# A nanobody against a Bacillaceae minor capsid protein

A glutamine stood at the center of the site, on the exposed face of a helix, where several side chains of the starting nanobody converged on it. It belonged to the target, a minor capsid protein from Bacillaceae.

Target sequence: MRVMDLITFIRAEVPGQYYANKLPPTGEHVLASCASVTIHPGGTYDEWTGKREPSFQILVRGEPYGDPEAEARAYQIFSALQNRRDVQVGADSLSIIRPVGSAPFYIGADDNNQPIYSMNFNTIIRGGVL

Starting nanobody: QVQLQESGGGLVQPGGSLRLSCAASGDVSGILNMGWYRQSPGKQRELVATINPDRGPYHVYSVKGRFTISRENAKNAWYLQMNSLKPEDTGVYYCHALSPGKPASWGQGTQVTVSS

Residues are numbered sequentially along each chain, without an antibody numbering scheme. All structures here were predicted, and every statement about binding rests on a computed assessment of them rather than on measurement.

The glutamine was the target's Gln76. The binder's CDR2 lay along its helix, while CDR3 reached the target's Gln82, Arg84 and Glu13. Each step altered the best design so far, called the baseline, and was compared with it.

## Tyr58 to Glu and Gly101 to Glu

Changing the binder's Tyr58 and Gly101 to Glu was strongly disfavored by the calculation. Tyr58 in CDR2 had rested on the target's Pro68, Glu69 and Ala72, and Gly101 in CDR3 had made a backbone hydrogen bond with Gln82. The variant could not be placed reliably. Repulsion from Glu69 may have contributed, but neither change could be blamed separately.

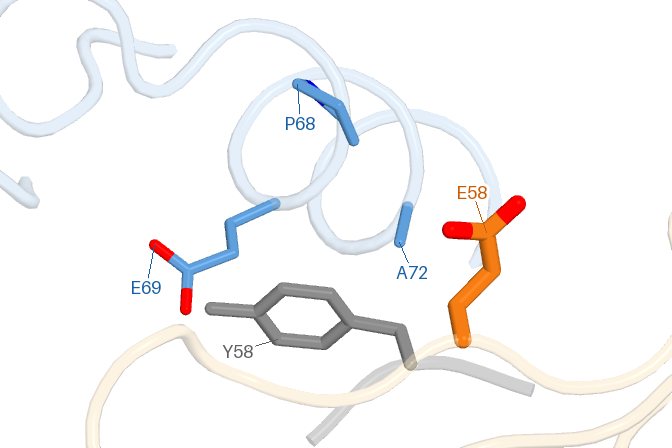
Tyr58 to Glu near the target's Pro68, Glu69 and Ala72, with the old side chain gray, the new one orange and target residues blue. In every panel, a dashed line is a polar contact in that particular model; the text goes by what most predictions agree on, which may be fewer bonds.

## Tyr58 to Phe

With Phe replacing the binder's Tyr58, predicted binding was stronger. The ring still lay on the target's Pro68, Glu69 and Ala72. This largely nonpolar patch may have suited a ring without a hydroxyl, although the unchanged contacts offered no proof. Phe58 entered the baseline.

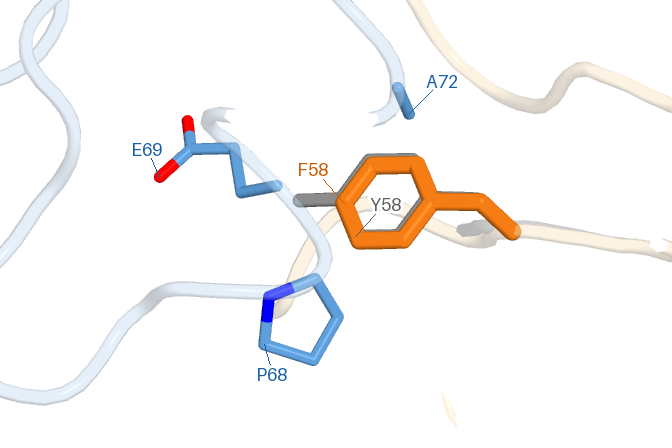
Tyr58 to Phe beside the target's Pro68, Glu69 and Ala72.

## Leu98 to Phe

Leu98 to Phe, in the binder's CDR3, scored far below the baseline. Leucine had fitted against the target's Gln76, Ser79 and Ala80, whereas phenylalanine left the docking uncertain. A larger, rigid ring probably lacked room against the helix.

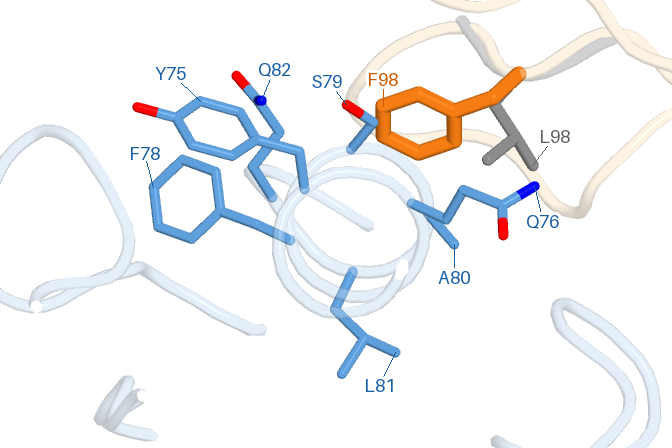
Leu98 to Phe, overlaid on the baseline pose, with the target's Gln76, Ser79, Ala80 and their neighbors.

## Pro103 to Ile

Predicted affinity was much lower when the binder's Pro103 became Ile. The CDR3 proline had leaned on the target's Arg84, but isoleucine only grazed it and Glu13. A bulkier hydrocarbon may have been a poor match for these charged neighbors.

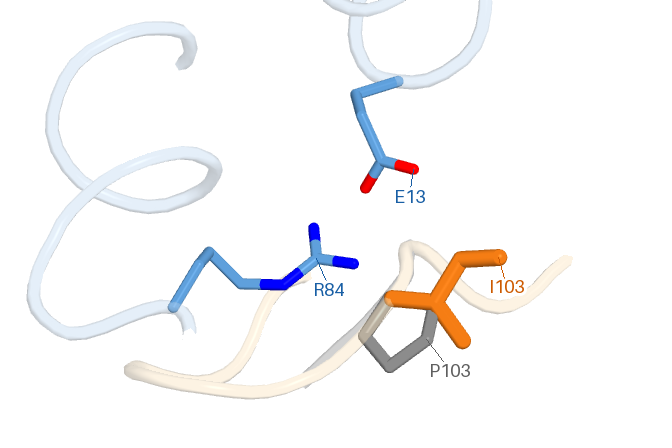
Pro103 to Ile near the target's Glu13 and Arg84.

## Asn52 to His

The calculation favored Asn52 to His in the binder's CDR2. Asparagine had made no lasting contact, while histidine settled against the target's Tyr75, plausibly because one aromatic ring offers another a broad surface. The binder's Asn33 also gained packing against Gln76. His52 was carried forward.

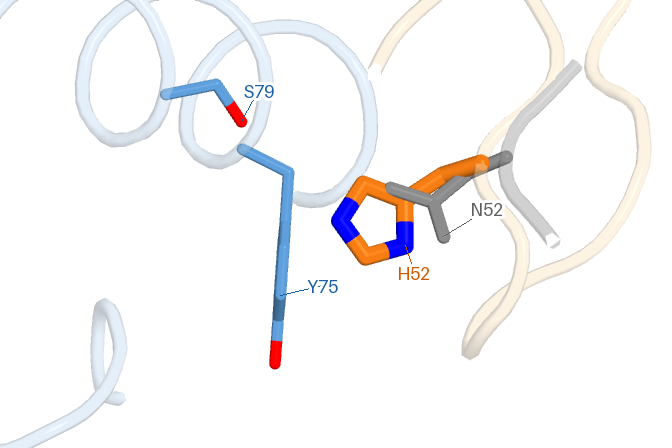
Asn52 to His beside the target's Tyr75 and Ser79.

## Phe58 to Met and Gly101 to Asp

Together, Phe58 to Met and Gly101 to Asp made predicted binding much weaker. Met58 reached the target's Glu69 and Ala72 but missed Pro68. Asp101 lost the backbone bond to Gln82 and merely brushed Asn83 and Arg84. The binder shifted, its Thr50 losing its packing on Gln76 and its Pro103 that on Arg84. Either change could have been responsible.

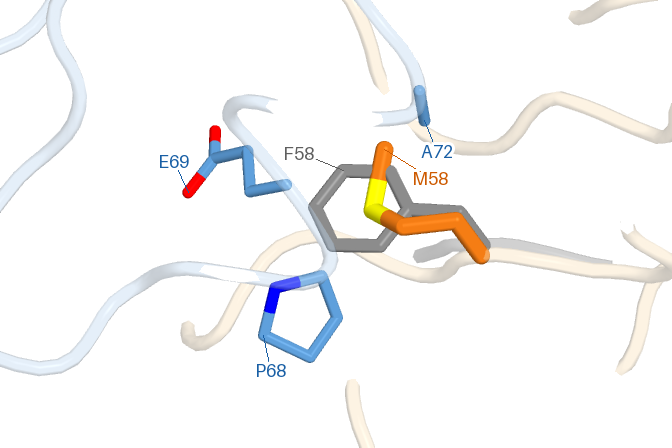
Phe58 to Met beside the target's Pro68, Glu69 and Ala72.

## Pro103 to Thr

Pro103 to Thr left predicted affinity about the same. Threonine traded proline's packing on the target's Arg84 for a hydrogen bond, and the backbone of the binder's Lys102 bonded to that arginine too. Since threonine is branched like isoleucine, its smaller size or its hydroxyl probably explained why it was tolerated. The baseline kept proline.

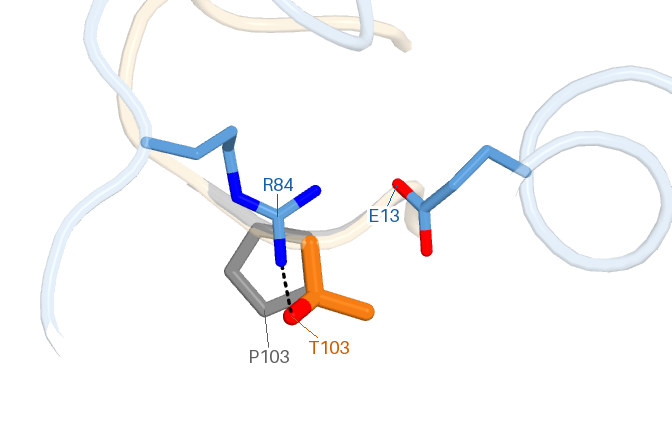
Pro103 to Thr near the target's Glu13 and Arg84.

## Leu32 to Asn and Pro53 to Leu

A binder carrying Leu32 to Asn in CDR1 and Pro53 to Leu in CDR2 scored above the baseline. Leu32 had only skimmed the target's Ser79 and Gln82, whereas the amide-bearing Asn32 formed a hydrogen bond with Ser79. Position 53 made no consistent contact before or after, and the binder's Asn33 lost its packing on Gln76. The new bond was a plausible cause, but an indirect effect of Leu53 could not be excluded. Both changes were kept.

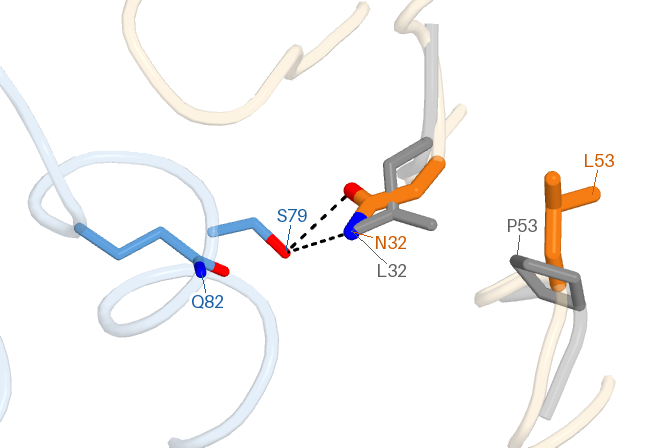
Leu32 to Asn and Pro53 to Leu, with the target's Ser79 and Gln82.

## Arg55 to Gly

Predicted binding was weaker after the binder's Arg55 became Gly. This CDR2 arginine had formed a salt bridge with the target's Glu71 and lain against Tyr75. Glycine, having no side chain, supplied neither interaction.

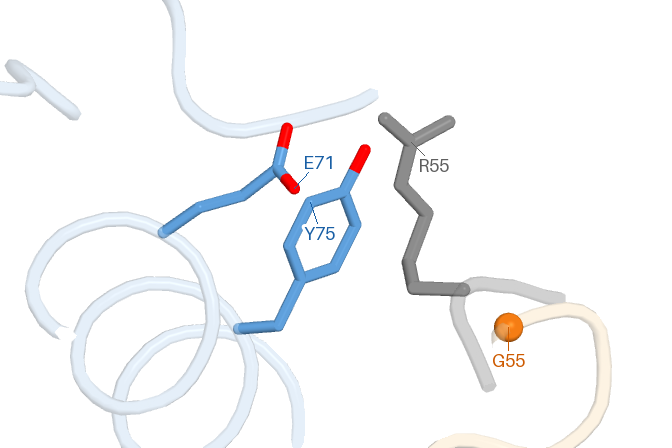
Arg55 to Gly near the target's Glu71 and Tyr75.

## Asn33 to Thr

Asn33 to Thr, in the binder's CDR1, scored level with the baseline. By this step, asparagine had only faint contact with the target's Tyr75, Gln76 and Ser79. Threonine hydrogen-bonded to Ser79, as did the binder's His52. These bonds may have done little more than replace bonds to water, and Asn33 stayed.

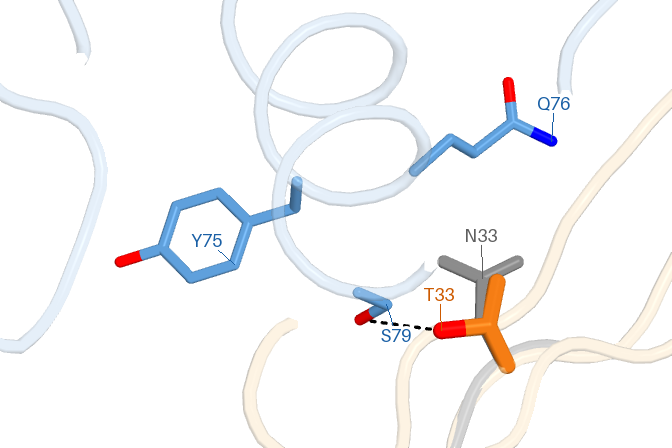
Asn33 to Thr beside the target's Tyr75, Gln76 and Ser79.

## Ser99 to Arg

The calculation was indifferent to Ser99 to Arg in the binder's CDR3. Both residues made only marginal contact with the target's Ser79, suggesting that the long side chain pointed into solvent. The change was not adopted.

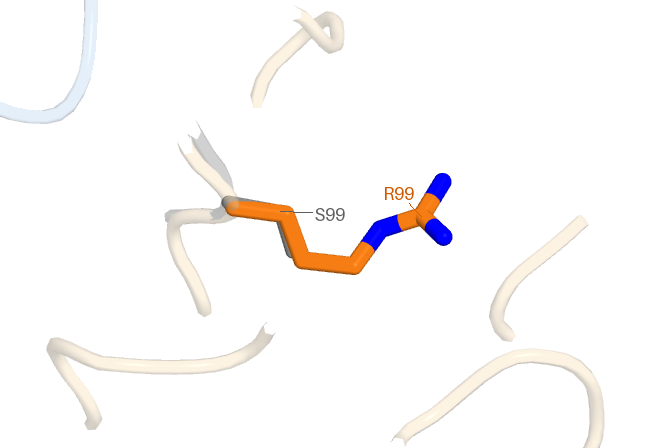
Ser99 to Arg, with no target residue close enough to be drawn.

## Pro100 to Tyr

Replacing the binder's Pro100 with Tyr gave a far lower predicted affinity. Proline had packed against the target's Gln82. Tyrosine kept that contact and added Asn83, while framework Leu47 of the binder met Gln76. These additions did not explain the loss, which may have reflected proline's role in shaping CDR3.

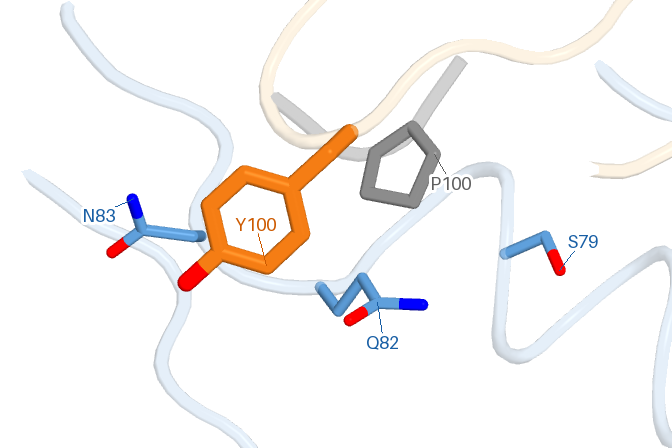
Pro100 to Tyr near the target's Ser79, Gln82 and Asn83.

## Arg55 to Gly and Lys102 to Arg

The pairing of Arg55 to Gly with Lys102 to Arg was disfavored by the calculation. Gly55 again gave up the target's Glu71 and Tyr75. In CDR3, Arg102 stayed on the fringe of the target's Glu13, Ala80 and Arg84, as lysine had. The earlier step with Gly55 alone suggested that it accounted for the decline.

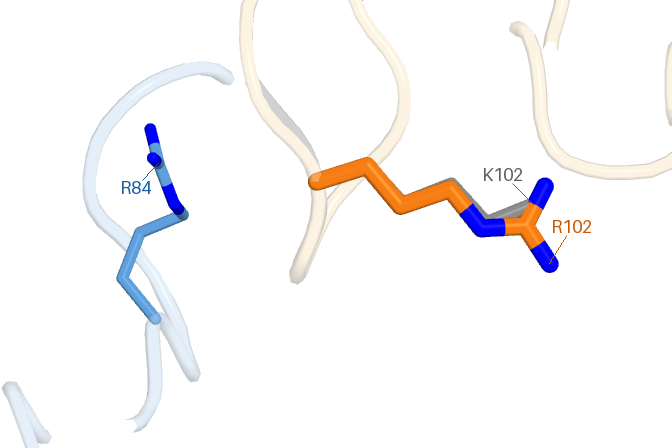
Lys102 to Arg near the target's Arg84.

## Ala104 to His

Ala104 to His in the binder's CDR3 made predicted binding far weaker. Alanine had nestled against the target's Glu13 and bonded to it through its own backbone. With histidine the binder moved, and the residue came only lightly against the target's Tyr106. The ring was probably too large for so close an approach to Glu13.

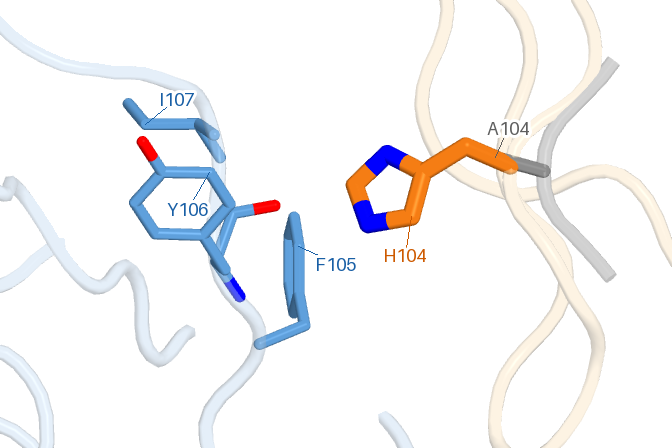
Ala104 to His, with the earlier binder overlaid on the new pose, near the target's Phe105, Tyr106 and Ile107.

## Gly101 to Tyr

The binder with Gly101 changed to Tyr scored far below the baseline. Its backbone bond to the target's Gln82 survived and the ring added packing on Asn83, so lost contacts were not the explanation. The loop may have needed backbone angles that glycine adopts most easily, which would also fit the Glu and Asp variants.

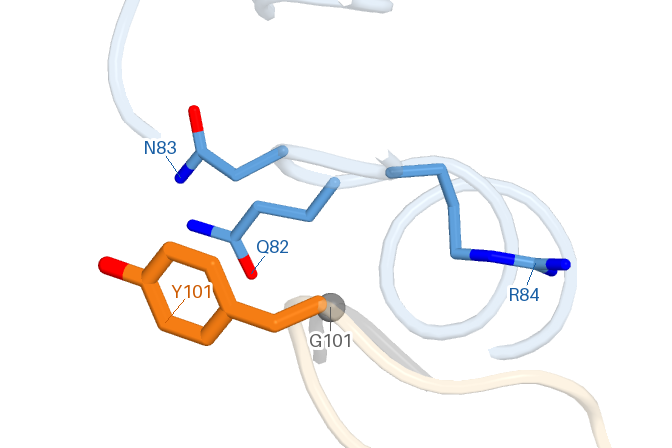
Gly101 to Tyr beside the target's Gln82, Asn83 and Arg84.

## Arg55 to Tyr

Predicted affinity was lower with Tyr in place of the binder's Arg55. Tyrosine packed against the target's Tyr75 and hydrogen-bonded to it, but the salt bridge to Glu71 was gone. Taken with the glycine variants, this pointed to the charge pair as arginine's key contribution.

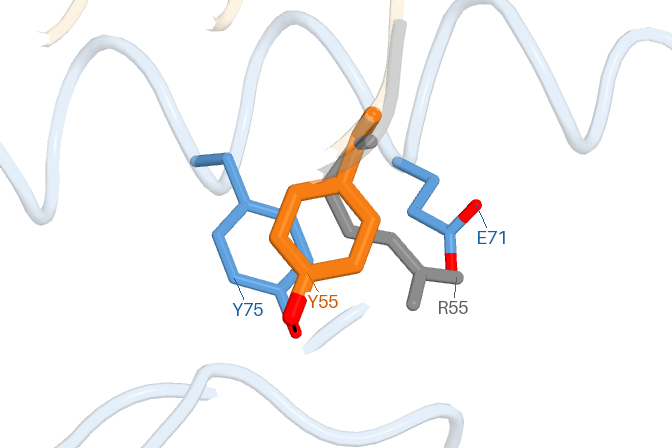
Arg55 to Tyr beside the target's Glu71 and Tyr75.

## Asn33 to Arg

The calculation strongly disfavored Asn33 to Arg. The binder's asparagine had sat lightly against the target's Tyr75, Gln76 and Ser79, but with arginine no dependable arrangement of the complex emerged. A position that accepted compact threonine apparently could not house a long, charged side chain.

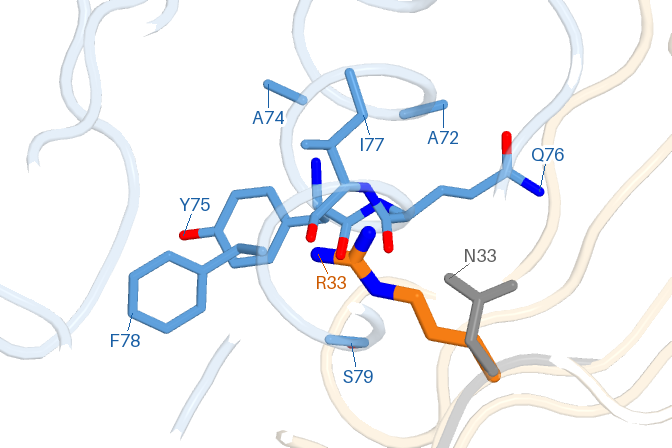
Asn33 to Arg, overlaid on the baseline pose, along the target's helix around Tyr75, Gln76 and Ser79.

## The resulting design

The best design combined Leu32 to Asn, Asn52 to His, Pro53 to Leu and Tyr58 to Phe. It scored far above the starting nanobody, and its interface was predicted with confidence.

Final sequence: QVQLQESGGGLVQPGGSLRLSCAASGDVSGINNMGWYRQSPGKQRELVATIHLDRGPFHVYSVKGRFTISRENAKNAWYLQMNSLKPEDTGVYYCHALSPGKPASWGQGTQVTVSS

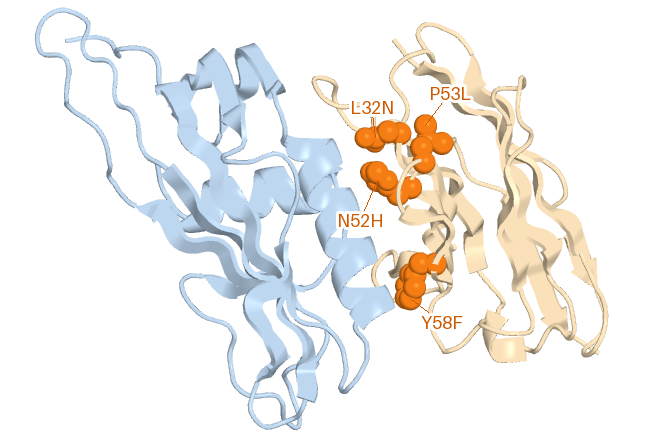
The final complex, with the target pale blue, the binder pale orange and the side chains that differ from the start as orange spheres.

## What this target wants from a binder

Along the target's helix, the predictions favored a binder with Phe58 on the Pro68 and Ala72 patch, His52 against Tyr75, and positively charged Arg55 paired with Glu71. Asn32, bonded to Ser79, was favored together with Leu53. The binder's framework supplied contacts that were never varied: Tyr37 bonded to Gln76, Leu47 lay on Arg73, and Tyr37 and Trp106 covered Pro15. Also unvaried were Thr50 against Gln76 and His96, bonded to the backbone of Glu13.

In the binder's CDR3, the predictions favored keeping a compact fit, with Leu98 against the helix, Pro100 and Gly101 at the target's Gln82, proline or threonine at 103 beside Arg84, and Ala104 against Glu13. They argued against rings at 98, 101 and 104, tyrosine at 100, isoleucine at 103, arginine at 33 and loss of the charge at 55. Extra contacts alone did not ensure stronger predicted binding.